Side-chain replacements in a nanobody against a BON domain-containing protein

The target was a BON domain-containing protein from Pseudomonadota: MRKIKVAATAAILTTSTLVMAASQGMSPHSSVLEQCASALTTMDIQARLWMANEIPAHRISVTTNGRVVTLAGEVSSKTAQDKAIRIATLARDVDRVIDNLQVTSL

The starting nanobody, numbered sequentially along its chain: QVQLVESGGGLVQAGGSLRLSCAASRSISDILVMGWYRQAPGKQRELVADIYSSGSTDYADSVKGRFTIARDNAKNTAYLQMNSLKPEDTAVYYCNAIRLSYPSKELWGQGTQVTVSS

Modelled complex:
């Protein structure tokens, strides 16, 4: 079950990225560039979250609109919350991070 | 422009102690994390210690138990107490701060030399 969840999470992230790119390809060409940039920013942050120690990346959703990133979901500690915010803050092409994370006992 | 002002470096014998200070030159209300990085000659800059506005801390394995970081949020100042210093701790120590909002999200100090003689 855990292996299936990890594979499904990775497949969902990959599928969501492809769907966003295809969807953005139907828009005016300047809007397409913005949508592609947002998808790349989301992918970069998601990948960094998965690589970070002690962050439950599978429980965090990343949404990018323009240069604003929203983090939502649950984390196991304030330390994990702080580290996730730092990762998003330092990502390329990010001006602002909105923190909607909840700290819960895991 | 906002600058990080570092102090407290110098020469010390192995086993000795130093305390580094880092303060923002102007008040900044949105600092997420302050910390210290170090760079020895011929090596890459590495994290030493971080402290978040929440009080959360993170330390490099090589300094755990010997170094302590503290933060005064009202003064936007971080302090690094370095105890039981070893020659391997010799490096330029850089203060770093990360803000939640722009323009300048990441701030770096000019660096202060710490030299531990054996």
């Amino acid at each position: 079950m855990r292996k299936i969840k990890v594979a499904a999470t990775a497949a969902i992230l990959t599928t969501s990225t492809l769907v966003m790119a295809a969807s953005q390809g139907m828009s005016p060409h300047s809007s397409v560039l913005e949508q592609c940039a947002s998808a790349l920013t989301t992918m970069d942050i998601q990948a960094r979250l998965w690589m970070a120690n002690e962050i439950p990346a599978h429980r965090i959703s990343v949404t990018t609109n323009g240069r604003v990133v929203t983090l939502a979901g649950e984390v196991s500690s304030k330390t994990a919350q702080d580290k996730a915010i730092r990762i998003a803050t330092l990502a390329r092409d990010v001006d602002r991070v909105i923190d909607n994370l909840q700290v819960t006992s895991l | 422009q906002v600058q990080l002002v570092e102090s407290g470096g110098g020469l010390v014998q192995a086993g000795g102690s130093l305390r580094l200070s880092c303060a923002a030159s102007r008040s900044i209300s949105d600092i997420l994390v302050m910390g210290w990085y170090r760079q020895a000659p011929g090596k890459q800059r590495e994290l030493v210690a971080d402290i978040y506005s929440s009080g959360s801390t993170d330390y490099a394995d090589s300094v755990k138990g010997r170094f302590t970081i503290a933060r005064d949020n009202a003064k936007n100042t971080a302090y690094l107490q370095m105890n039981s210093l070893k020659p391997e701790d010799t490096a330029v120590y850089y203060c770093n701060a990360i803000r939640l909002s722009y323009p300048s999200k990441e701030l770096w100090g000019q660096g202060t030399q710490v030299t531990v003689s054996s």

All structures and binding outcomes here were computed, not measured.

Variant 1. The binder received aspartate in place of Leu32 and threonine in place of Ile98. The leucine had lain against the target's Ile85 and Arg86, the isoleucine against Arg86 and Leu90. So, this variant versus the starting design: it was predicted to bind far more weakly. No reliable pose emerged, perhaps because polar groups suited this greasy helical surface poorly.

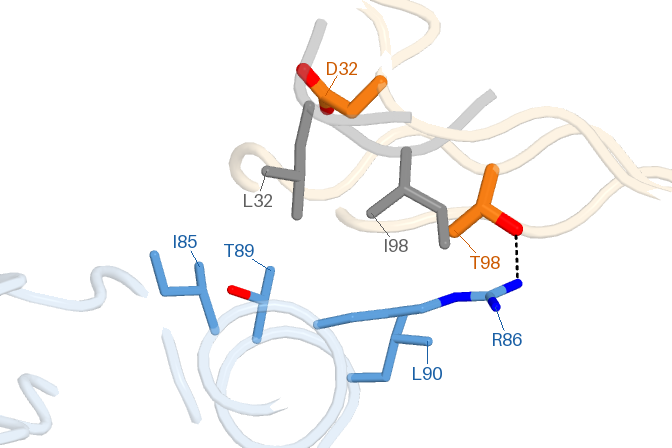
Binder Asp32 and Thr98 with target Ile85, Arg86 and Leu90, old side chains in gray, new in orange and target residues in blue. The close-ups each come from a single predicted structure, whose polar contacts are dashed; the text goes by what most predictions agree on, which may be fewer bonds.

Variant 2. Glycine went in place of Ser54, which had touched the target's Lys78 and hydrogen-bonded to Asp82, and histidine in place of Tyr102, which had rested on the target's Asp95. The variant was predicted to bind much worse. Its placement was uncertain, and losing the serine hydroxyl may have contributed.

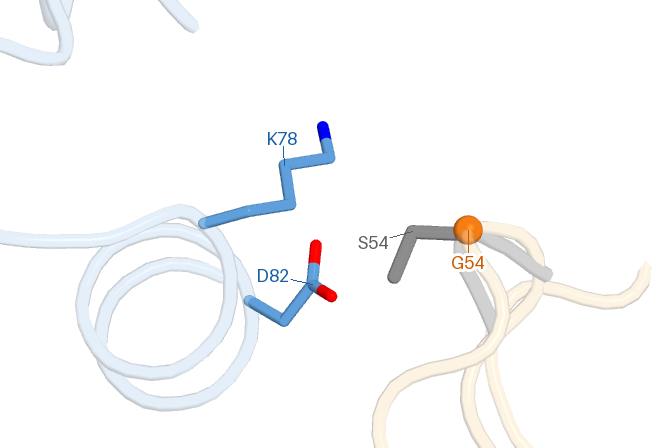
Binder Gly54, overlaid on the earlier pose, with target Lys78 and Asp82.

Variant 3. Aspartate went in place of Ser29, which had no lasting target contact, and asparagine in place of Ser56, a hydrogen-bond partner of the target's Asp82. Set against the starting design, its predicted binding was inferior. No dependable complex formed; asparagine may have fitted the serine's site poorly.

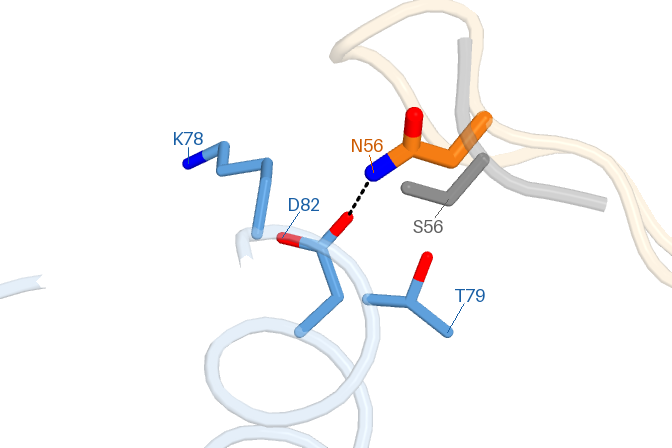
Binder Asn56 with target Lys78, Thr79 and Asp82.

Variant 4. This had leucine in place of Tyr52, threonine in place of Ser54, tryptophan in place of Leu100 and arginine in place of Lys105. On the target, the tyrosine had covered Asp82 and hydrogen-bonded to Arg86, the serine had bonded to Asp82, the leucine had grazed Ile85, Thr89 and Asp95, and the lysine had bonded to the Thr89 and Val94 backbone. Modelled in complex, it seemed a far weaker binder. The pose was unresolved, leaving the cause open.

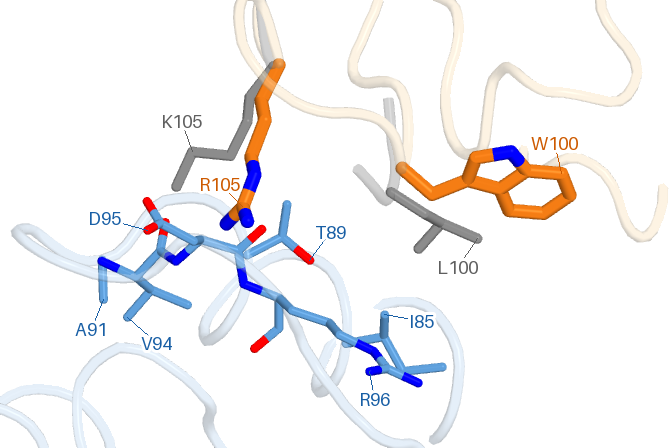
Binder Trp100 and Arg105, overlaid on the earlier pose, with target Thr89, Val94 and Asp95.

Variant 5. Histidine went in place of Leu32, leucine in place of Val33, phenylalanine in place of Tyr52 and arginine in place of Tyr102. The first three originals had all touched the target's Arg86, and the last its Asp95. Versus the starting design, predicted binding was much weaker. Without a trustworthy pose, no individual replacement could be blamed.

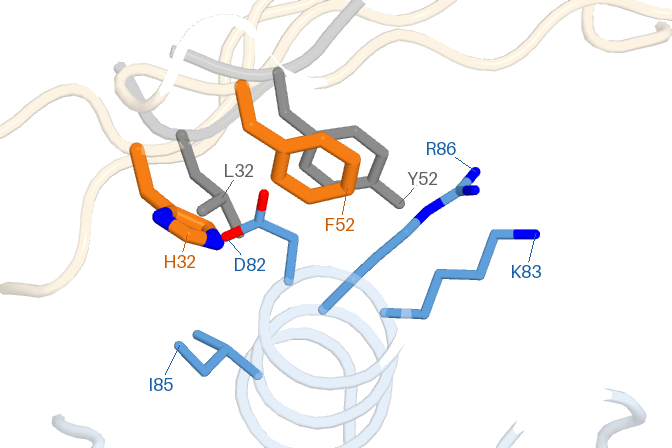
Binder Phe52 and His32 with target Asp82, Ile85 and Arg86.

Variant 6. Arginine went in place of Tyr52, the ring over the target's Asp82 and Arg86, and glycine in place of Leu100, which had brushed the target's Thr89. The variant was expected to bind far worse. It found no clear orientation; a positive charge near the target's Lys83 and Arg86 was plausibly repelled.

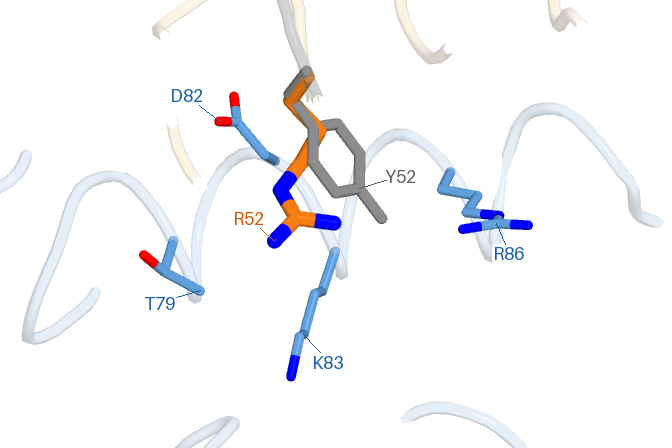
Binder Arg52, overlaid on the earlier pose, with target Asp82, Lys83 and Arg86.

Variant 7. This had glutamate in place of Asp50, phenylalanine in place of Tyr52, valine in place of Ile98 and proline in place of Leu100. The aspartate had formed a salt bridge with the target's Arg86, the tyrosine and isoleucine had flanked that arginine, and the leucine had made only glancing contacts. Against the starting design, computed binding was superior, and this became the working design.

Glu50 kept the salt bridge, Phe52 lost the hydrogen bond but also reached the target's Lys83, and Val98 still met the target's Arg86 and Leu90. The binder's Tyr102 gained a bond to the target's Val94 backbone. Proline may have stiffened CDR3, though no replacement could be credited alone.

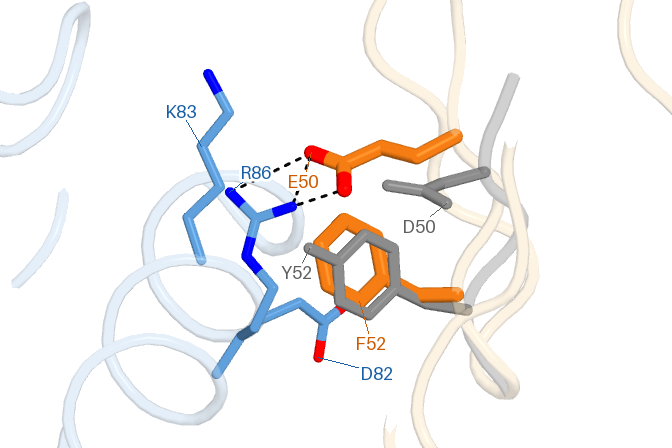
Binder Phe52 and Glu50 with target Asp82, Lys83 and Arg86.

Variant 8. Arginine went in place of Tyr102, which had packed against and hydrogen-bonded to the target's Val94 and Asp95, and aspartate in place of Glu106, which had touched the target's Leu90. In the model, it appeared a weaker binder than the working design. Asp106 kept its contact, while Arg102 formed a salt bridge with the target's Asp95 but sat near its Arg67. Repulsion and lost ring packing may have outweighed the bridge.

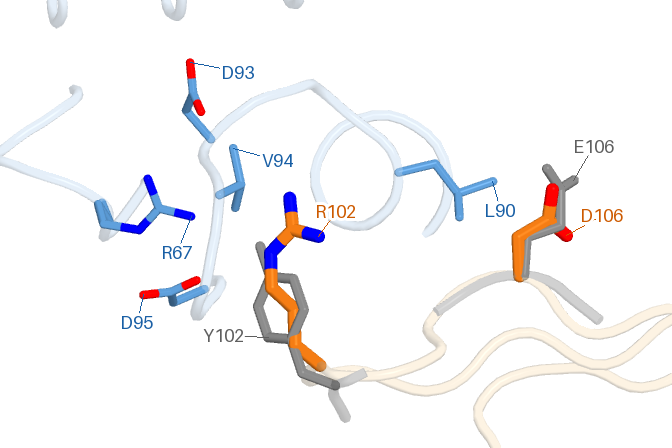
Binder Arg102 and Asp106 with target Arg67, Leu90 and Asp95.

Variant 9. Valine went in place of Arg99, which had only skimmed the target's Thr89. So, this variant versus the working design: it was predicted to bind more tightly, and was carried forward. Val99 made no steady contact, but neighbouring Pro100 settled onto the target's Thr89, while Tyr102 lost its Val94 contacts and its packing on Asp95. The benefit was probably indirect, through loop shape or removal of positive charge.

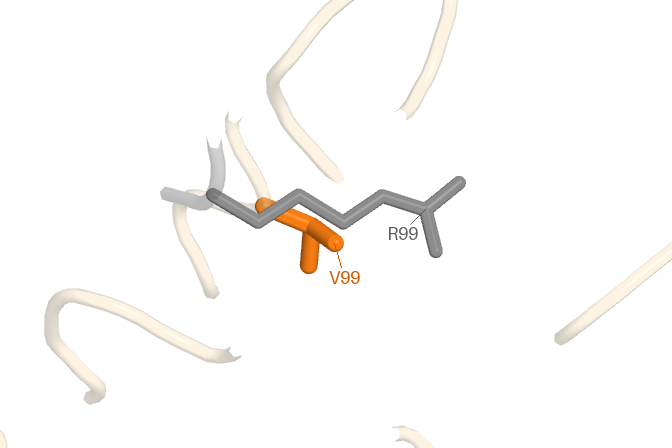
Binder valine in place of Arg99, with no target residue near enough to draw.

Variant 10. Histidine went in place of Leu32, which had lain on the target's Ile85 and Arg86, and alanine in place of Val33, which had pressed on Arg86. The variant was predicted to bind better and became the working design.

His32 kept the leucine's contacts and added a hydrogen bond to the target's Asp82 backbone, while Ala33 scarcely reached Arg86. The binder's Ser56 gained contact with the target's Lys78, and its Thr57 backbone bonded to the target's Thr79, though Lys105 lost bonds to the target's Thr89 and Ala91. The smaller alanine perhaps let the binder reseat. Variant 5 had also carried His32 and Phe52, so their value apparently depended on the accompanying residues.

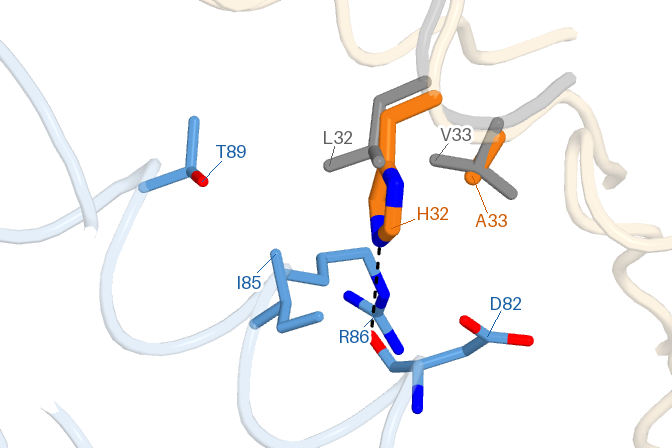
Binder His32 and Ala33 with target Asp82, Ile85 and Arg86.

Variant 11. This had methionine in place of Ala33, tyrosine in place of Phe52, aspartate in place of Ser54 and arginine in place of Ser56. The alanine had bordered the target's Arg86, the ring had covered Asp82, Lys83 and Arg86, and both serines had bonded to Asp82. Against the working design, predicted binding was greatly inferior. No convincing pose resulted; crowding, or an acid facing the target's Asp82, could have explained it.

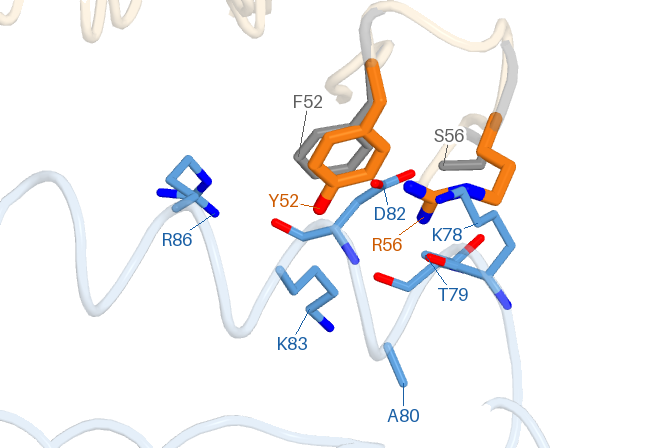
Binder Arg56 and Tyr52, overlaid on the earlier pose, with target Lys78, Asp82 and Arg86.

Variant 12. Tyrosine went in place of Val98, which had met the target's Arg86 and Leu90, and tryptophan in place of Lys105, which had touched the target's Thr89 and bonded to its Val94 backbone. Modelled with the target, it seemed a much weaker binder. Docking was uncertain, and the rings may have been too bulky.

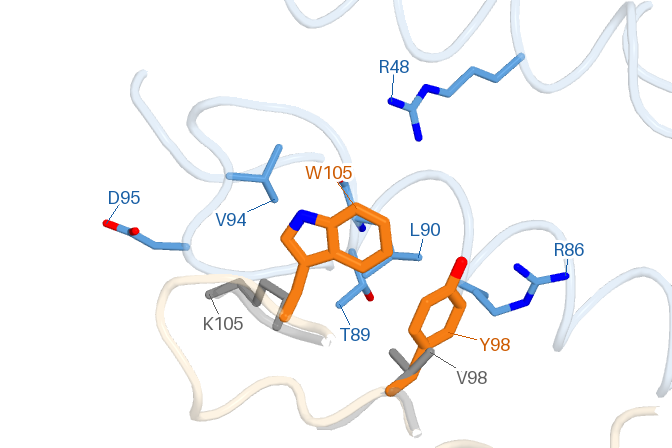
Binder Trp105 and Tyr98, overlaid on the earlier pose, with target Arg86, Leu90 and Val94.

Variant 13. Methionine went in place of Phe52, which had spanned the target's Asp82, Lys83 and Arg86, and glutamine in place of Pro100, which had rested on the target's Thr89. Versus the working design, computed binding was far weaker. No firm pose emerged, possibly because both replacements traded rigid rings for flexible chains.

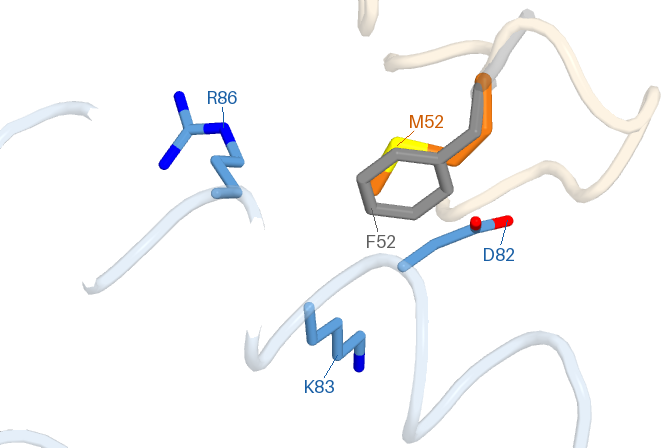
Binder Met52 with target Asp82, Lys83 and Arg86.

Variant 14. Arginine went in place of Ala33, at the edge of the target's Arg86, and isoleucine in place of Thr57, whose backbone had bonded to the target's Thr79. The variant was predicted to bind much worse. Its position was unsettled; the new arginine may have crowded and repelled the target's.

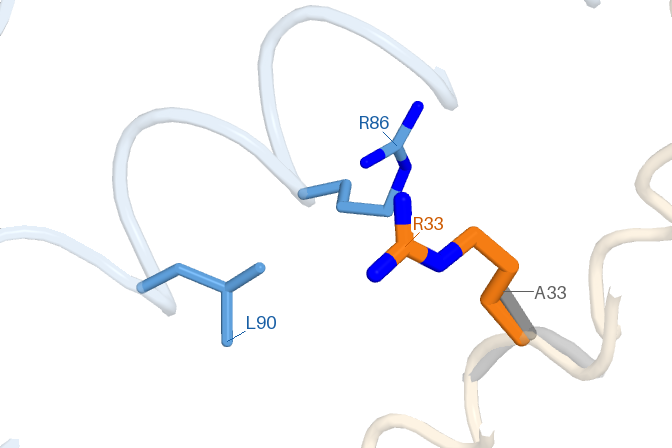
Binder Arg33, overlaid on the earlier pose, with target Arg86 and Leu90.

Variant 15. This had tyrosine in place of Glu50, tryptophan in place of Phe52, glycine in place of Thr57 and threonine in place of Asp58. On the target, the glutamate had paired with Arg86, the ring had lain beside it, the threonine had bonded to Thr79, and the aspartate had paired with Lys83, despite nearby Glu54. Against the working design, predicted binding was far inferior. No reliable complex formed, plausibly because the salt-bridging acids were gone.

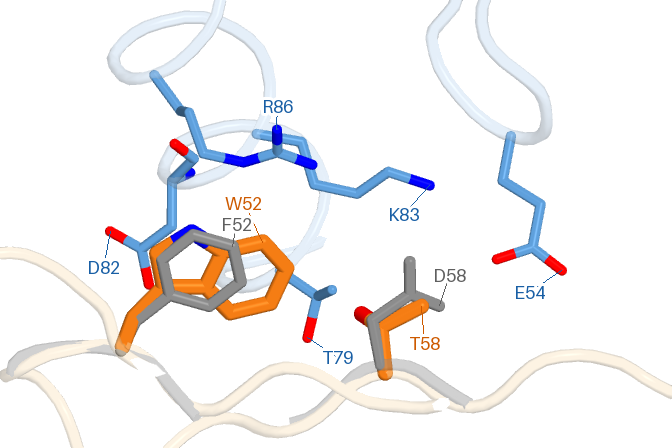
Binder Trp52 and Thr58, overlaid on the earlier pose, with target Glu54, Lys83 and Arg86.

Variant 16. Glutamate went in place of His32, histidine in place of Ser54, lysine in place of Ser56 and threonine in place of Asp58. The first three originals had hydrogen-bonded to the target's Asp82, and the last had paired with its Lys83. In the model, it appeared a far weaker binder. The pose was indeterminate, perhaps because the network around Asp82 was disrupted.

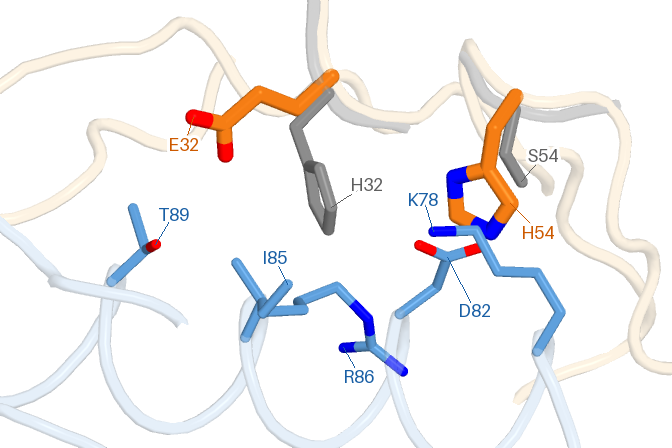
Binder Glu32 and His54, overlaid on the earlier pose, with target Lys78, Asp82 and Arg86.

Variant 17. This had glutamine in place of Glu50, glycine in place of Ser54, serine in place of Val98 and leucine in place of Pro100. The originals had engaged the target's Arg86, Asp82, Leu90 and Thr89, respectively. Versus the working design, it was predicted to bind much more weakly.

Gln50 lost the salt bridge, Gly54 lost contact and Thr57 lost its backbone bond, while Leu100 still met the target's Thr89. The target's Arg86 instead bonded to the binder's Ser98, Asn96 and Glu106, which apparently did not compensate.

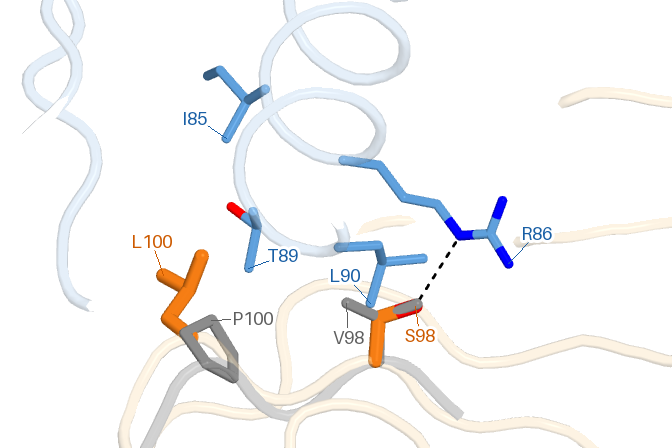
Binder Ser98 and Leu100 with target Arg86, Thr89 and Leu90.

The best design was variant 10, combining His32, Ala33, Glu50, Phe52, Val98, Val99 and Pro100. It was predicted to bind far better than the start, with a moderately confident interface: QVQLVESGGGLVQAGGSLRLSCAASRSISDIHAMGWYRQAPGKQRELVAEIFSSGSTDYADSVKGRFTIARDNAKNTAYLQMNSLKPEDTAVYYCNAVVPSYPSKELWGQGTQVTVSS

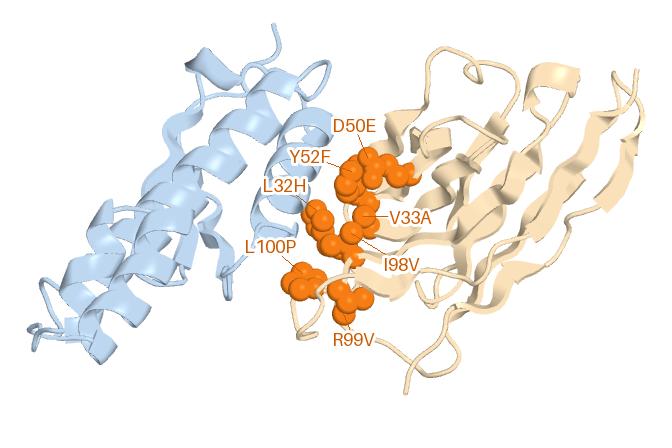
The final complex, target pale blue and binder pale orange, with changed side chains as orange spheres.

The predictions favored a binder built around the target's helical face from Lys78 to Leu90. For the target's Arg86, they favored an acid at binder position 50, a six-membered aromatic ring at 52 and a compact hydrophobe at 98. For its Asp82, they favored serines at 54 and 56, plus histidine at 32 alongside a small residue at 33. Binder Asp58 countered the target's Lys83, while Pro100 and Lys105 covered its Thr89, the lysine also bonding to the Val94 backbone.

They disfavored bulk at binder positions 33, 54, 56 and 98, loss of the acids at 50 and 58, and positive charge near the target's Arg86 or Arg67. Only valine in place of Arg99 was tested alone, so the other preferences remained inferences from combined replacements.